Changes to a minibinder against ribosomal protein bL25

The target is bL25, a protein of the large ribosomal subunit from Clostridiaceae. Its sequence, which may represent a single domain, is: MQIEARLREKISKTENHRLRKQGRLPAVIYGLNKQNFNIEVAMADVFEVLKHDGPHAVVDLNVNGAHENAIIKDIQRDPIDGKVLHIDFERIEGNKKVHTKVPINFTGEEYLKSRGLLIQKEISYVEVDAPADRIPKNITIDVSSITGSYKVTLKDVEIAEEIAIDLPENATIAQIYYYKEQVEQDTKEVQSE

The site is largely helical. It combines nonpolar side chains, including Met43, Ala44 and Phe47, with polar and charged ones, including Glu48, Lys51, His52 and Asp53, while a loop supplies Lys83 and Val84. All structures here are computed, so every effect on binding is a prediction, not a measurement.

The starting binder has 63 residues and cannot be placed reliably on the target: NEMIEEIKKLLREMMEKHPGADFEELYYLFNKIMKEFGLMDYNDPDRKYLLKYFPKLFQEFNQ

Folding the sequences together gives this model.
């Protein structure tokens, strides 16, 4: 996932507080014997990454137009309320093996709706071990040809051999089912209350 | 798009009902609204658009 970042000129507790009130987070980027930068990033981008890729995500940092591959190295949280205060990004080499989460992307969902089908996404990411430069931004599963109830598993995934996916073969990634089946289930639950 | 405009109204109502909430608290509520409209896929263009709109709305209510 990509994160927009801007270089910071003023570094202080007061400025950090101001940034957070504006929906931004103070951060640093370091490593690979390059200059360390104090940056600021949008909270929306960070929280989206943390939600979908986890606390050790590999990201594409766009620092004032310069792209850097980095991993989330550390997340500083308030010990009382657990809110994110600061993030450390470490630059990574493309050939270094990393353990990270890769999001699952579904294509062709519009064809499901036209057939009266819904998709329940049970797993939004998979944990992988791969060289950093071989990690895909997402794992794409095309559901456009599915015409009935269907259980999506790893056998519906095509991926390079050097990428090791940490998920059981029979784990449900998504369940595709008829819309009327979902409506009937919701109705029963409401009536029983 | 009518769905997007409805969601924008709900996001504004959310801001009005939670004065003084910080961005992280409102992000949690944002995701509850996304779930109600089936916008849980972070690659969904509508989700991405609303995720850019949401911080702008936050700034309006905290200025």
């Amino acid at each position: 996932m990509q994160i927009e970042a801007r270089l910071r000129e003023k570094i202080s507790k007061t400025e950090n507080h101001r940034l957070r009130k504006q929906g931004r987070l103070p951060a640093v980027i370091y490593g690979l014997n390059k200059q360390n930068f104090n940056i600021e990033v949008a909270m929306a981008d960070v929280f989206e990454v943390l939600k979908h890729d986890g606390p050790h995500a590999v990201v594409d940092l766009n620092v004032n137009g310069a792209h850097e591959n980095a991993i989330i190295k550390d997340i500083q949280r308030d010990p009382i309320d657990g809110k994110v205060l600061h993030i450390d990004f470490e630059r990574i080499e493309g050939n270094k093996k990393v353990h990270t989460k890769v999001p699952i992307n579904f294509t062709g969902e519009e064809y499901l709706k036209s057939r009266g089908l819904l998709i329940q996404k049970e797993i939004s990411y998979v944990e992988v071990d791969a060289p950093a430069d071989r990690i895909p931004k997402n794992i794409t599963i095309d559901v456009s040809s599915i015409t009935g109830s269907y259980k999506v598993t790893l056998k519906d995934v095509e991926i390079a051999e050097e990428i090791a996916i940490d998920l059981p073969e029979n784990a449900t990634i998504a369940q595709i089912y008829y819309y009327k089946e979902q409506v009937e289930q919701d109705t029963k639950e409401v009536q029983s209350e | 798009n009518e769905m997007i405009e409805e969601i924008k109204k709900l996001l504004r109502e959310m801001m009005e009902k939670h004065p003084g909430a910080d961005f992280e608290e409102l992000y949690y509520l944002f995701n509850k609204i996304m779930k109600e409209f089936g916008l849980m896929d972070y690659n969904d263009p509508d989700r991405k658009y609303l995720l850019k709109y949401f911080p702008k709305l936050f700034q309006e209510f905290n200025q």

The first variant combines p.Asp22Glu and p.Met40Thr, in binder loops, with p.Arg47Phe in helix 3. None of the original residues has an assignable partner. The modelled interaction gets weaker, and with the binder still unplaced, no contacts explain why. The starting design remains the current lead.

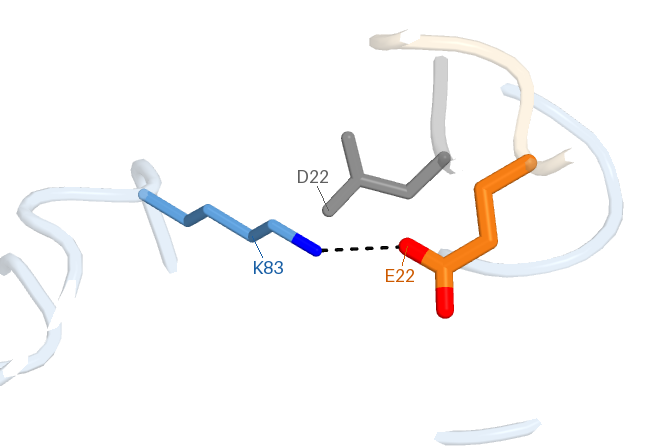
Binder p.Asp22Glu with target Lys83, showing the old side chain in gray, the new in orange and the target in blue. Dashes in these pictures mark polar contacts in a single prediction; the discussion ignores those that don't recur across predictions.

Next come p.Asp41Phe in a loop and p.Leu51Arg in helix 3, again at positions without defined contacts. This pair also weakens the modelled interaction. No dependable binding geometry emerges to suggest a cause, and both changes are dropped.

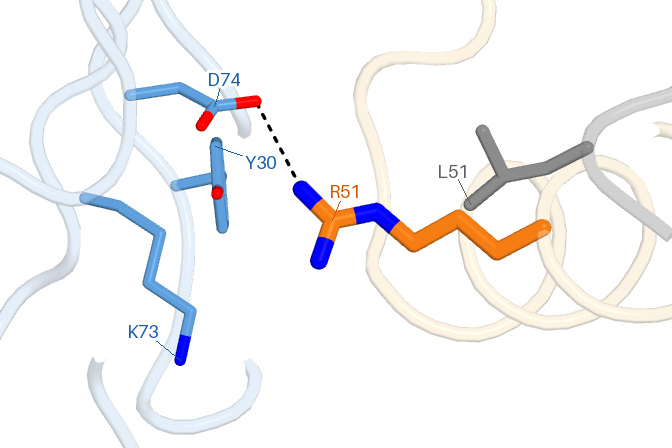
Binder p.Leu51Arg with target Tyr30, Lys73 and Asp74, the old binder overlaid on the new pose.

Another variant of the unplaced starting design pairs p.Glu24Gln in helix 2 with p.Tyr42Arg in a loop. The modelled interaction gets stronger, and this becomes the current lead. The binder now has a defined seat: Gln24 lies against target Phe47, Lys83 and Val84 and hydrogen-bonds to the Val84 backbone, while Arg42 rests on target His52 and forms a salt bridge with Asp53. A neutral amide probably suits a partly nonpolar surface better than a carboxylate does, but the two contributions cannot be separated.

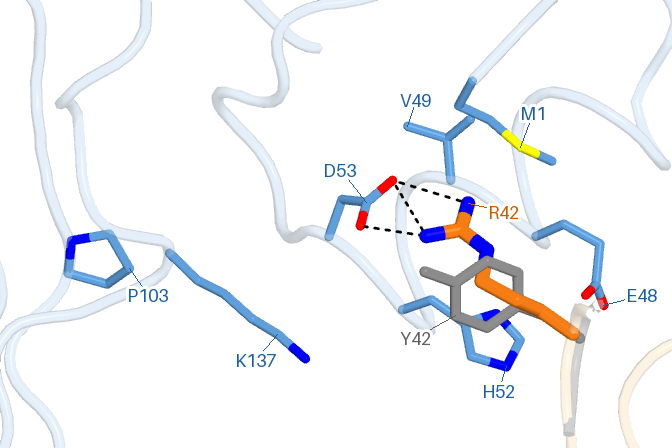
Binder p.Tyr42Arg with target residues including Met1, Glu48, His52 and Asp53.

In this lead, Phe23 of helix 2 covers target Gly23, Met43, Ala44 and Phe47, and binder Arg47 pairs with target Glu48. With p.Phe23Trp and p.Arg47Tyr, the modelled interaction becomes much weaker, and the binder's placement is uncertain again. The larger indole may crowd the nonpolar patch, although the loss of the salt bridge could contribute.

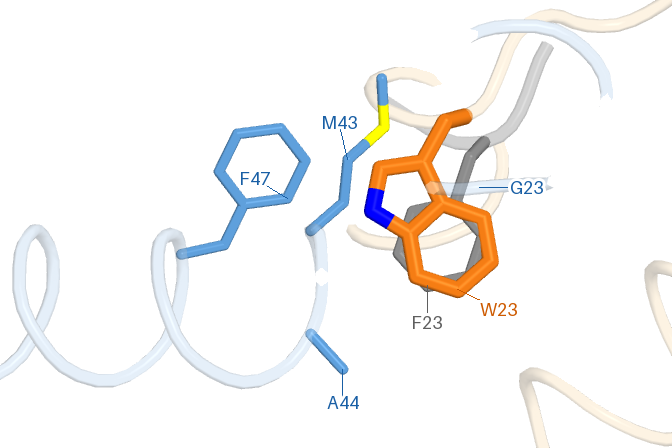
Binder p.Phe23Trp, overlaid on the lead's pose, with target Gly23, Met43, Ala44 and Phe47.

The change p.Arg42Gln replaces the partner of target His52 and Asp53. It comes with p.Phe58Leu and p.Asn62Asp in helix 3, where Phe58 lies across target Lys21, Gln22 and Gly23 and Asn62 grazes Lys21. The result is a weaker modelled interaction. Gln42 touches target Met1 and hydrogen-bonds to His52 but has no salt bridge, and Leu58 and Asp62 only brush Lys21. Losing the charge pair, the aromatic packing or both is the likely cost.

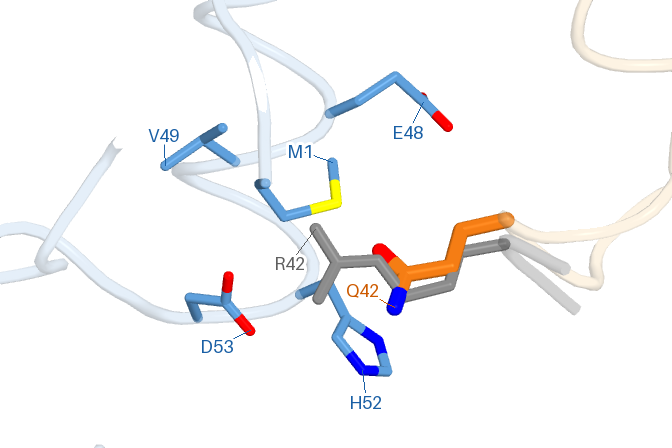
Binder p.Arg42Gln with target Met1, Glu48, Val49, His52 and Asp53.

The following variant carries p.Gln24Arg, p.Glu25Tyr and p.Arg47Thr. In the lead, Gln24 bonds to the target's Val84 backbone, while Glu25 and Arg47 form salt bridges with target Lys83 and Glu48, respectively. The modelled interaction weakens sharply, leaving no trustworthy arrangement. Removing these charge pairs while bringing a positive charge near Lys83 is a plausible cause.

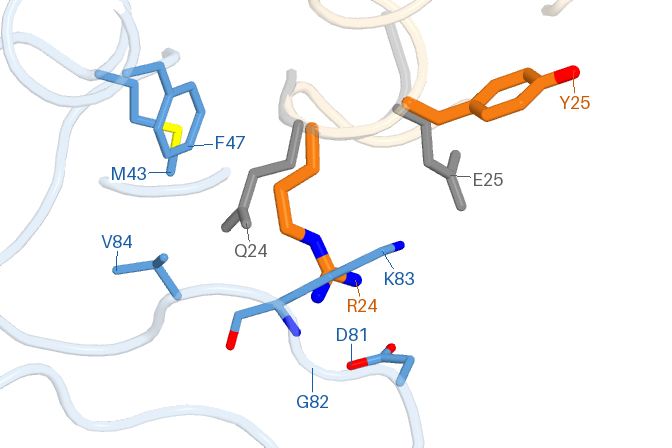
Binder p.Gln24Arg and p.Glu25Tyr, overlaid on the lead's pose, near target Met43, Phe47, Lys83 and Val84.

Combining p.Gln24Ala with p.Arg42Gln alters the residues that engage target Val84 and Asp53. A much weaker modelled interaction follows, with no settled position for the binder. Gln42 allows a defined complex in the earlier variant, so suspicion falls on Ala24, whose methyl group can neither reach as far as glutamine nor donate a hydrogen bond.

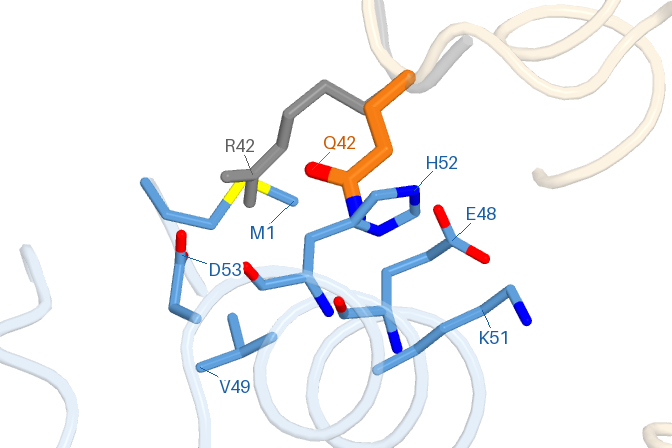
Binder p.Arg42Gln, overlaid on the lead's pose, near target Met1, Glu48, His52 and Asp53.

The changes p.Phe23Leu, p.Gln24Met and p.Phe58Tyr affect the neighbours that share target Phe47 and the ring beside target Gln22. The modelled interaction gets far weaker, and contacts can no longer be assigned. Nonpolar character alone may be insufficient, since leucine lacks a flat ring and methionine lacks an amide, though the new hydroxyl at position 58 could also interfere.

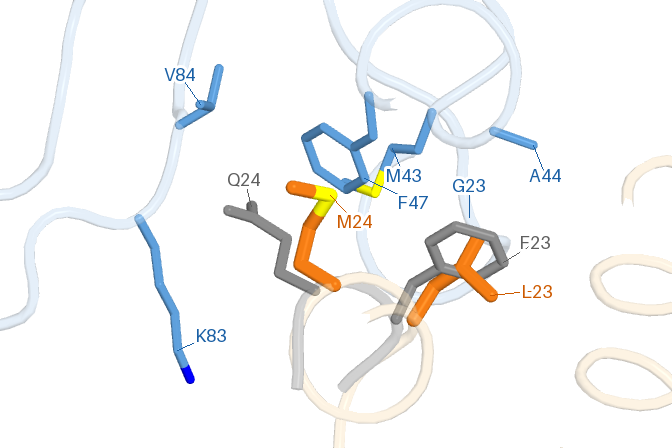
Binder p.Phe23Leu and p.Gln24Met, overlaid on the lead's pose, near target Met43, Ala44, Phe47 and Val84.

Binder Glu25 pairs with target Lys83, Asn31 of helix 2 leans on target Lys51, and the Met40 backbone hydrogen-bonds to target His52. Introducing p.Glu25Tyr, p.Asn31Ala and p.Met40Arg greatly weakens the modelled interaction and leaves the docking unresolved. Both variants containing Tyr25 fare badly, which suggests a role for the acid facing Lys83, although neither isolates it.

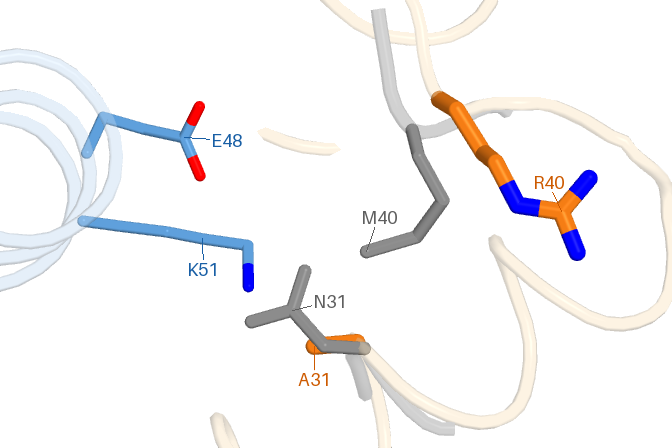
Binder p.Asn31Ala and p.Met40Arg, overlaid on the lead's pose, with target Glu48 and Lys51.

Next, p.Arg42Tyr restores the original loop residue in place of the partner of target His52 and Asp53, and p.Pro55Val replaces a helix 3 proline that grazes target Ala44. The modelled interaction becomes much stronger, and both changes enter the current lead. Tyr42 lies against target Met1, Glu48 and His52, Val55 still only skims Ala44, and binder Phe58 loses touch with target Gly23. These contacts do not readily explain so large a gain. Replacing proline may steady the helix, and the tyrosine ring may add useful packing.

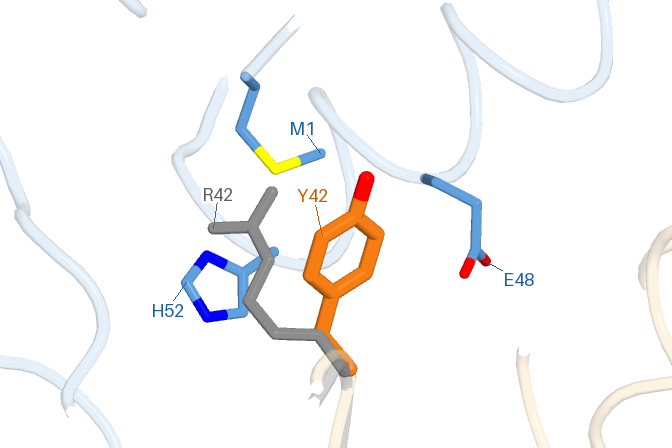
Binder p.Arg42Tyr with target Met1, Glu48 and His52, the old binder overlaid on the new pose.

On this background, p.Asp22Ser replaces a salt-bridge partner of target Lys83, and p.Phe23Tyr adds a hydroxyl to the ring over target Met43, Ala44 and Phe47. The modelled interaction is far weaker, with no reliable complex. Burying a hydroxyl in a nonpolar patch may be costly, as may giving up the charge pair.

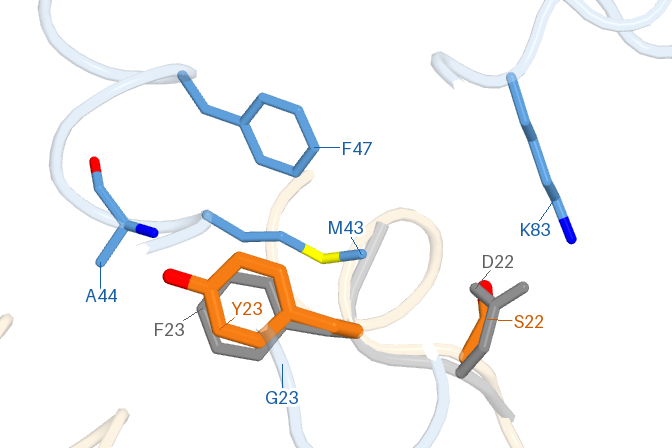
Binder p.Phe23Tyr and p.Asp22Ser, overlaid on the lead's pose, with target Gly23, Met43, Ala44, Phe47 and Lys83.

The lead's Gln24 touches target Met43, Phe47 and Lys83 and bonds to Val84, while Tyr42 covers target Met1, Glu48 and His52. After p.Gln24Val and p.Tyr42Asn, the modelled interaction weakens greatly and the binder has no clear seat. Valine cannot supply the side-chain hydrogen bond and asparagine offers less surface, either of which could be responsible.

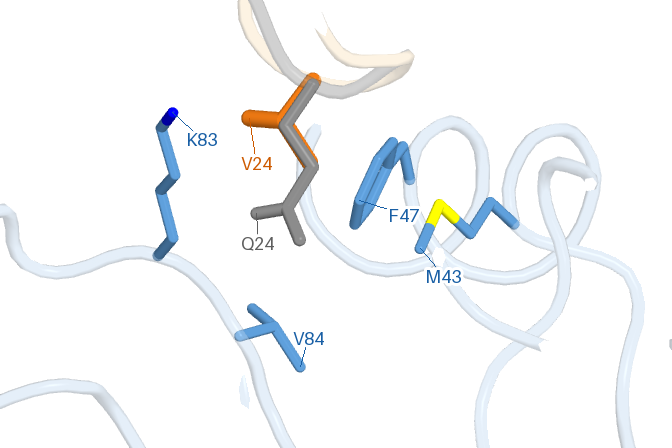
Binder p.Gln24Val, overlaid on the lead's pose, with target Met43, Phe47, Lys83 and Val84.

A further variant combines p.Glu2Leu, p.Tyr42Arg and p.Arg47Tyr. Glu2, in helix 1, has no lasting target contact, Tyr42 meets target Met1, Glu48 and His52, and Arg47 pairs with Glu48. The modelled interaction strengthens, making this the current lead. Leu2 remains unengaged, Arg42 regains target Asp53 while touching Met1 and His52, and Tyr47 hydrogen-bonds to target Glu48, Lys51 and His52. Elsewhere, binder Asn31 gains a hydrogen bond to Lys51, binder Phe58 trades target Lys21 for Gly23, and binder Tyr27 stops packing against Glu48. The richer polar network probably outweighs the lost contacts. Tyr47's acceptance here also points to Trp23 as the trouble in their earlier pairing, though the backgrounds differ.

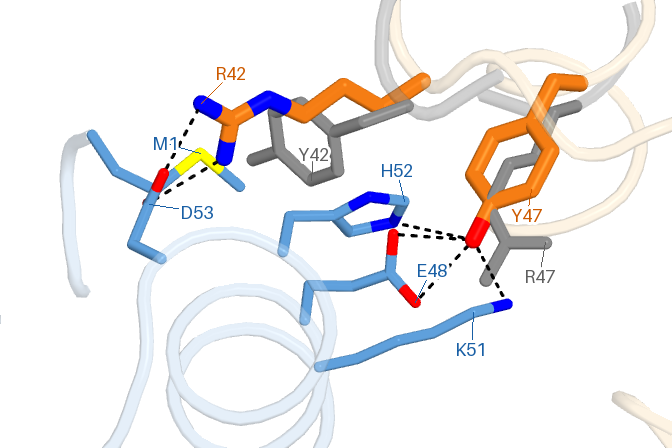
Binder p.Tyr42Arg and p.Arg47Tyr with target Met1, Glu48, Lys51, His52 and Asp53.

The change p.Leu10Ala trims a helix 1 residue with no persistent target partner, and p.Glu25Asp shortens an acid that lies along target Lys83 and pairs with it. The modelled interaction is essentially unchanged, so the lead stays. Asp25 loses the packing but keeps the salt bridge, suggesting that charge matters more than length here.

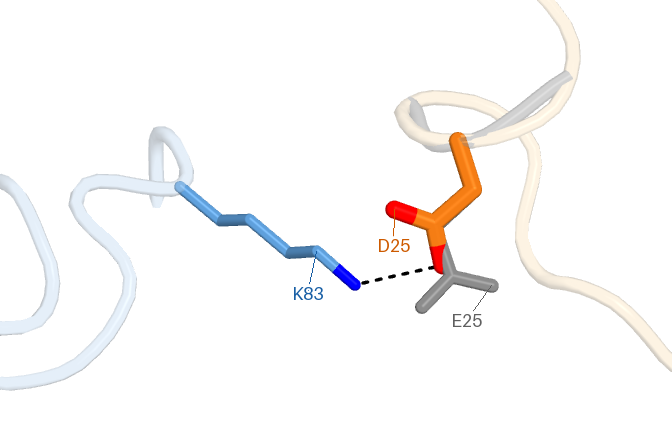
Binder p.Glu25Asp with target Lys83.

Together, p.Arg42Asn, p.Tyr47Asn and p.Asn62Gln alter the partner of target Asp53, the residue bonding to target Glu48, Lys51 and His52, and a glancing contact with target Lys21. The modelled interaction gets weaker. Asn42 retains only His52, Asn47 makes no stable contact, Gln62 still brushes Lys21, and binder Gln24 loses its packing against target Val84. The asparagines seem too short to sustain the polar network.

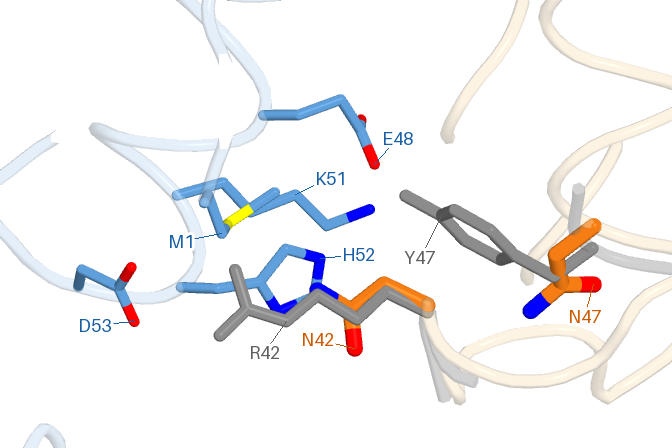
Binder p.Arg42Asn and p.Tyr47Asn with target Met1, Glu48, Lys51, His52 and Asp53.

The best design overall carries p.Glu2Leu, p.Glu24Gln, p.Tyr42Arg, p.Arg47Tyr and p.Pro55Val. Its interface is confidently predicted, and its modelled interaction is far stronger than that of the starting binder. Its sequence is: NLMIEEIKKLLREMMEKHPGADFQELYYLFNKIMKEFGLMDRNDPDYKYLLKYFVKLFQEFNQ

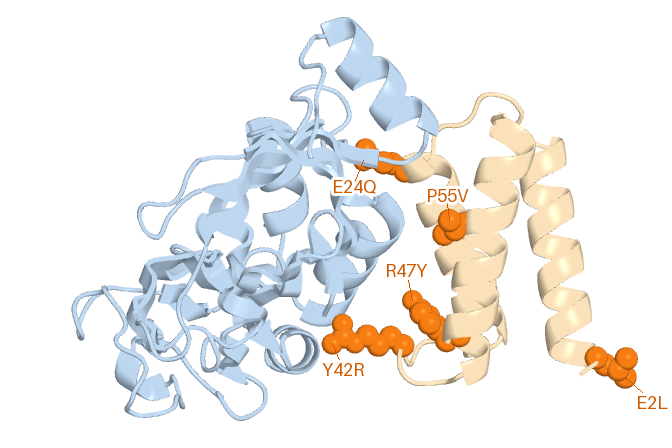
The whole final complex, with the target pale blue, the binder pale orange and side chains that differ from the start as orange spheres.

For this target, the predictions favor a nonpolar centre flanked by matched polar groups. Binder Phe23 covers the patch around target Met43, Ala44 and Phe47, and Gln24 adds an amide that reaches the target's Val84 backbone. Acids at binder positions 22 and 25 face target Lys83, with either aspartate or glutamate serving at 25. Binder Tyr27, Asn31 and Tyr47 hydrogen-bond along the target's Glu48, Lys51 and His52, supported by Leu51 against Glu48 and Phe58 against target Gln22 and Gly23. Position 42 suits a large side chain beside target His52, either arginine, which reaches Asp53, or tyrosine. Valine at 55 accompanies the largest predicted gain, though it is never tested alone.

The predictions argue against replacing Phe23 or Gln24, removing the acids near target Lys83, or putting shorter polar residues at 42 and 47. Each of these cautions is inferred from changes made in combination.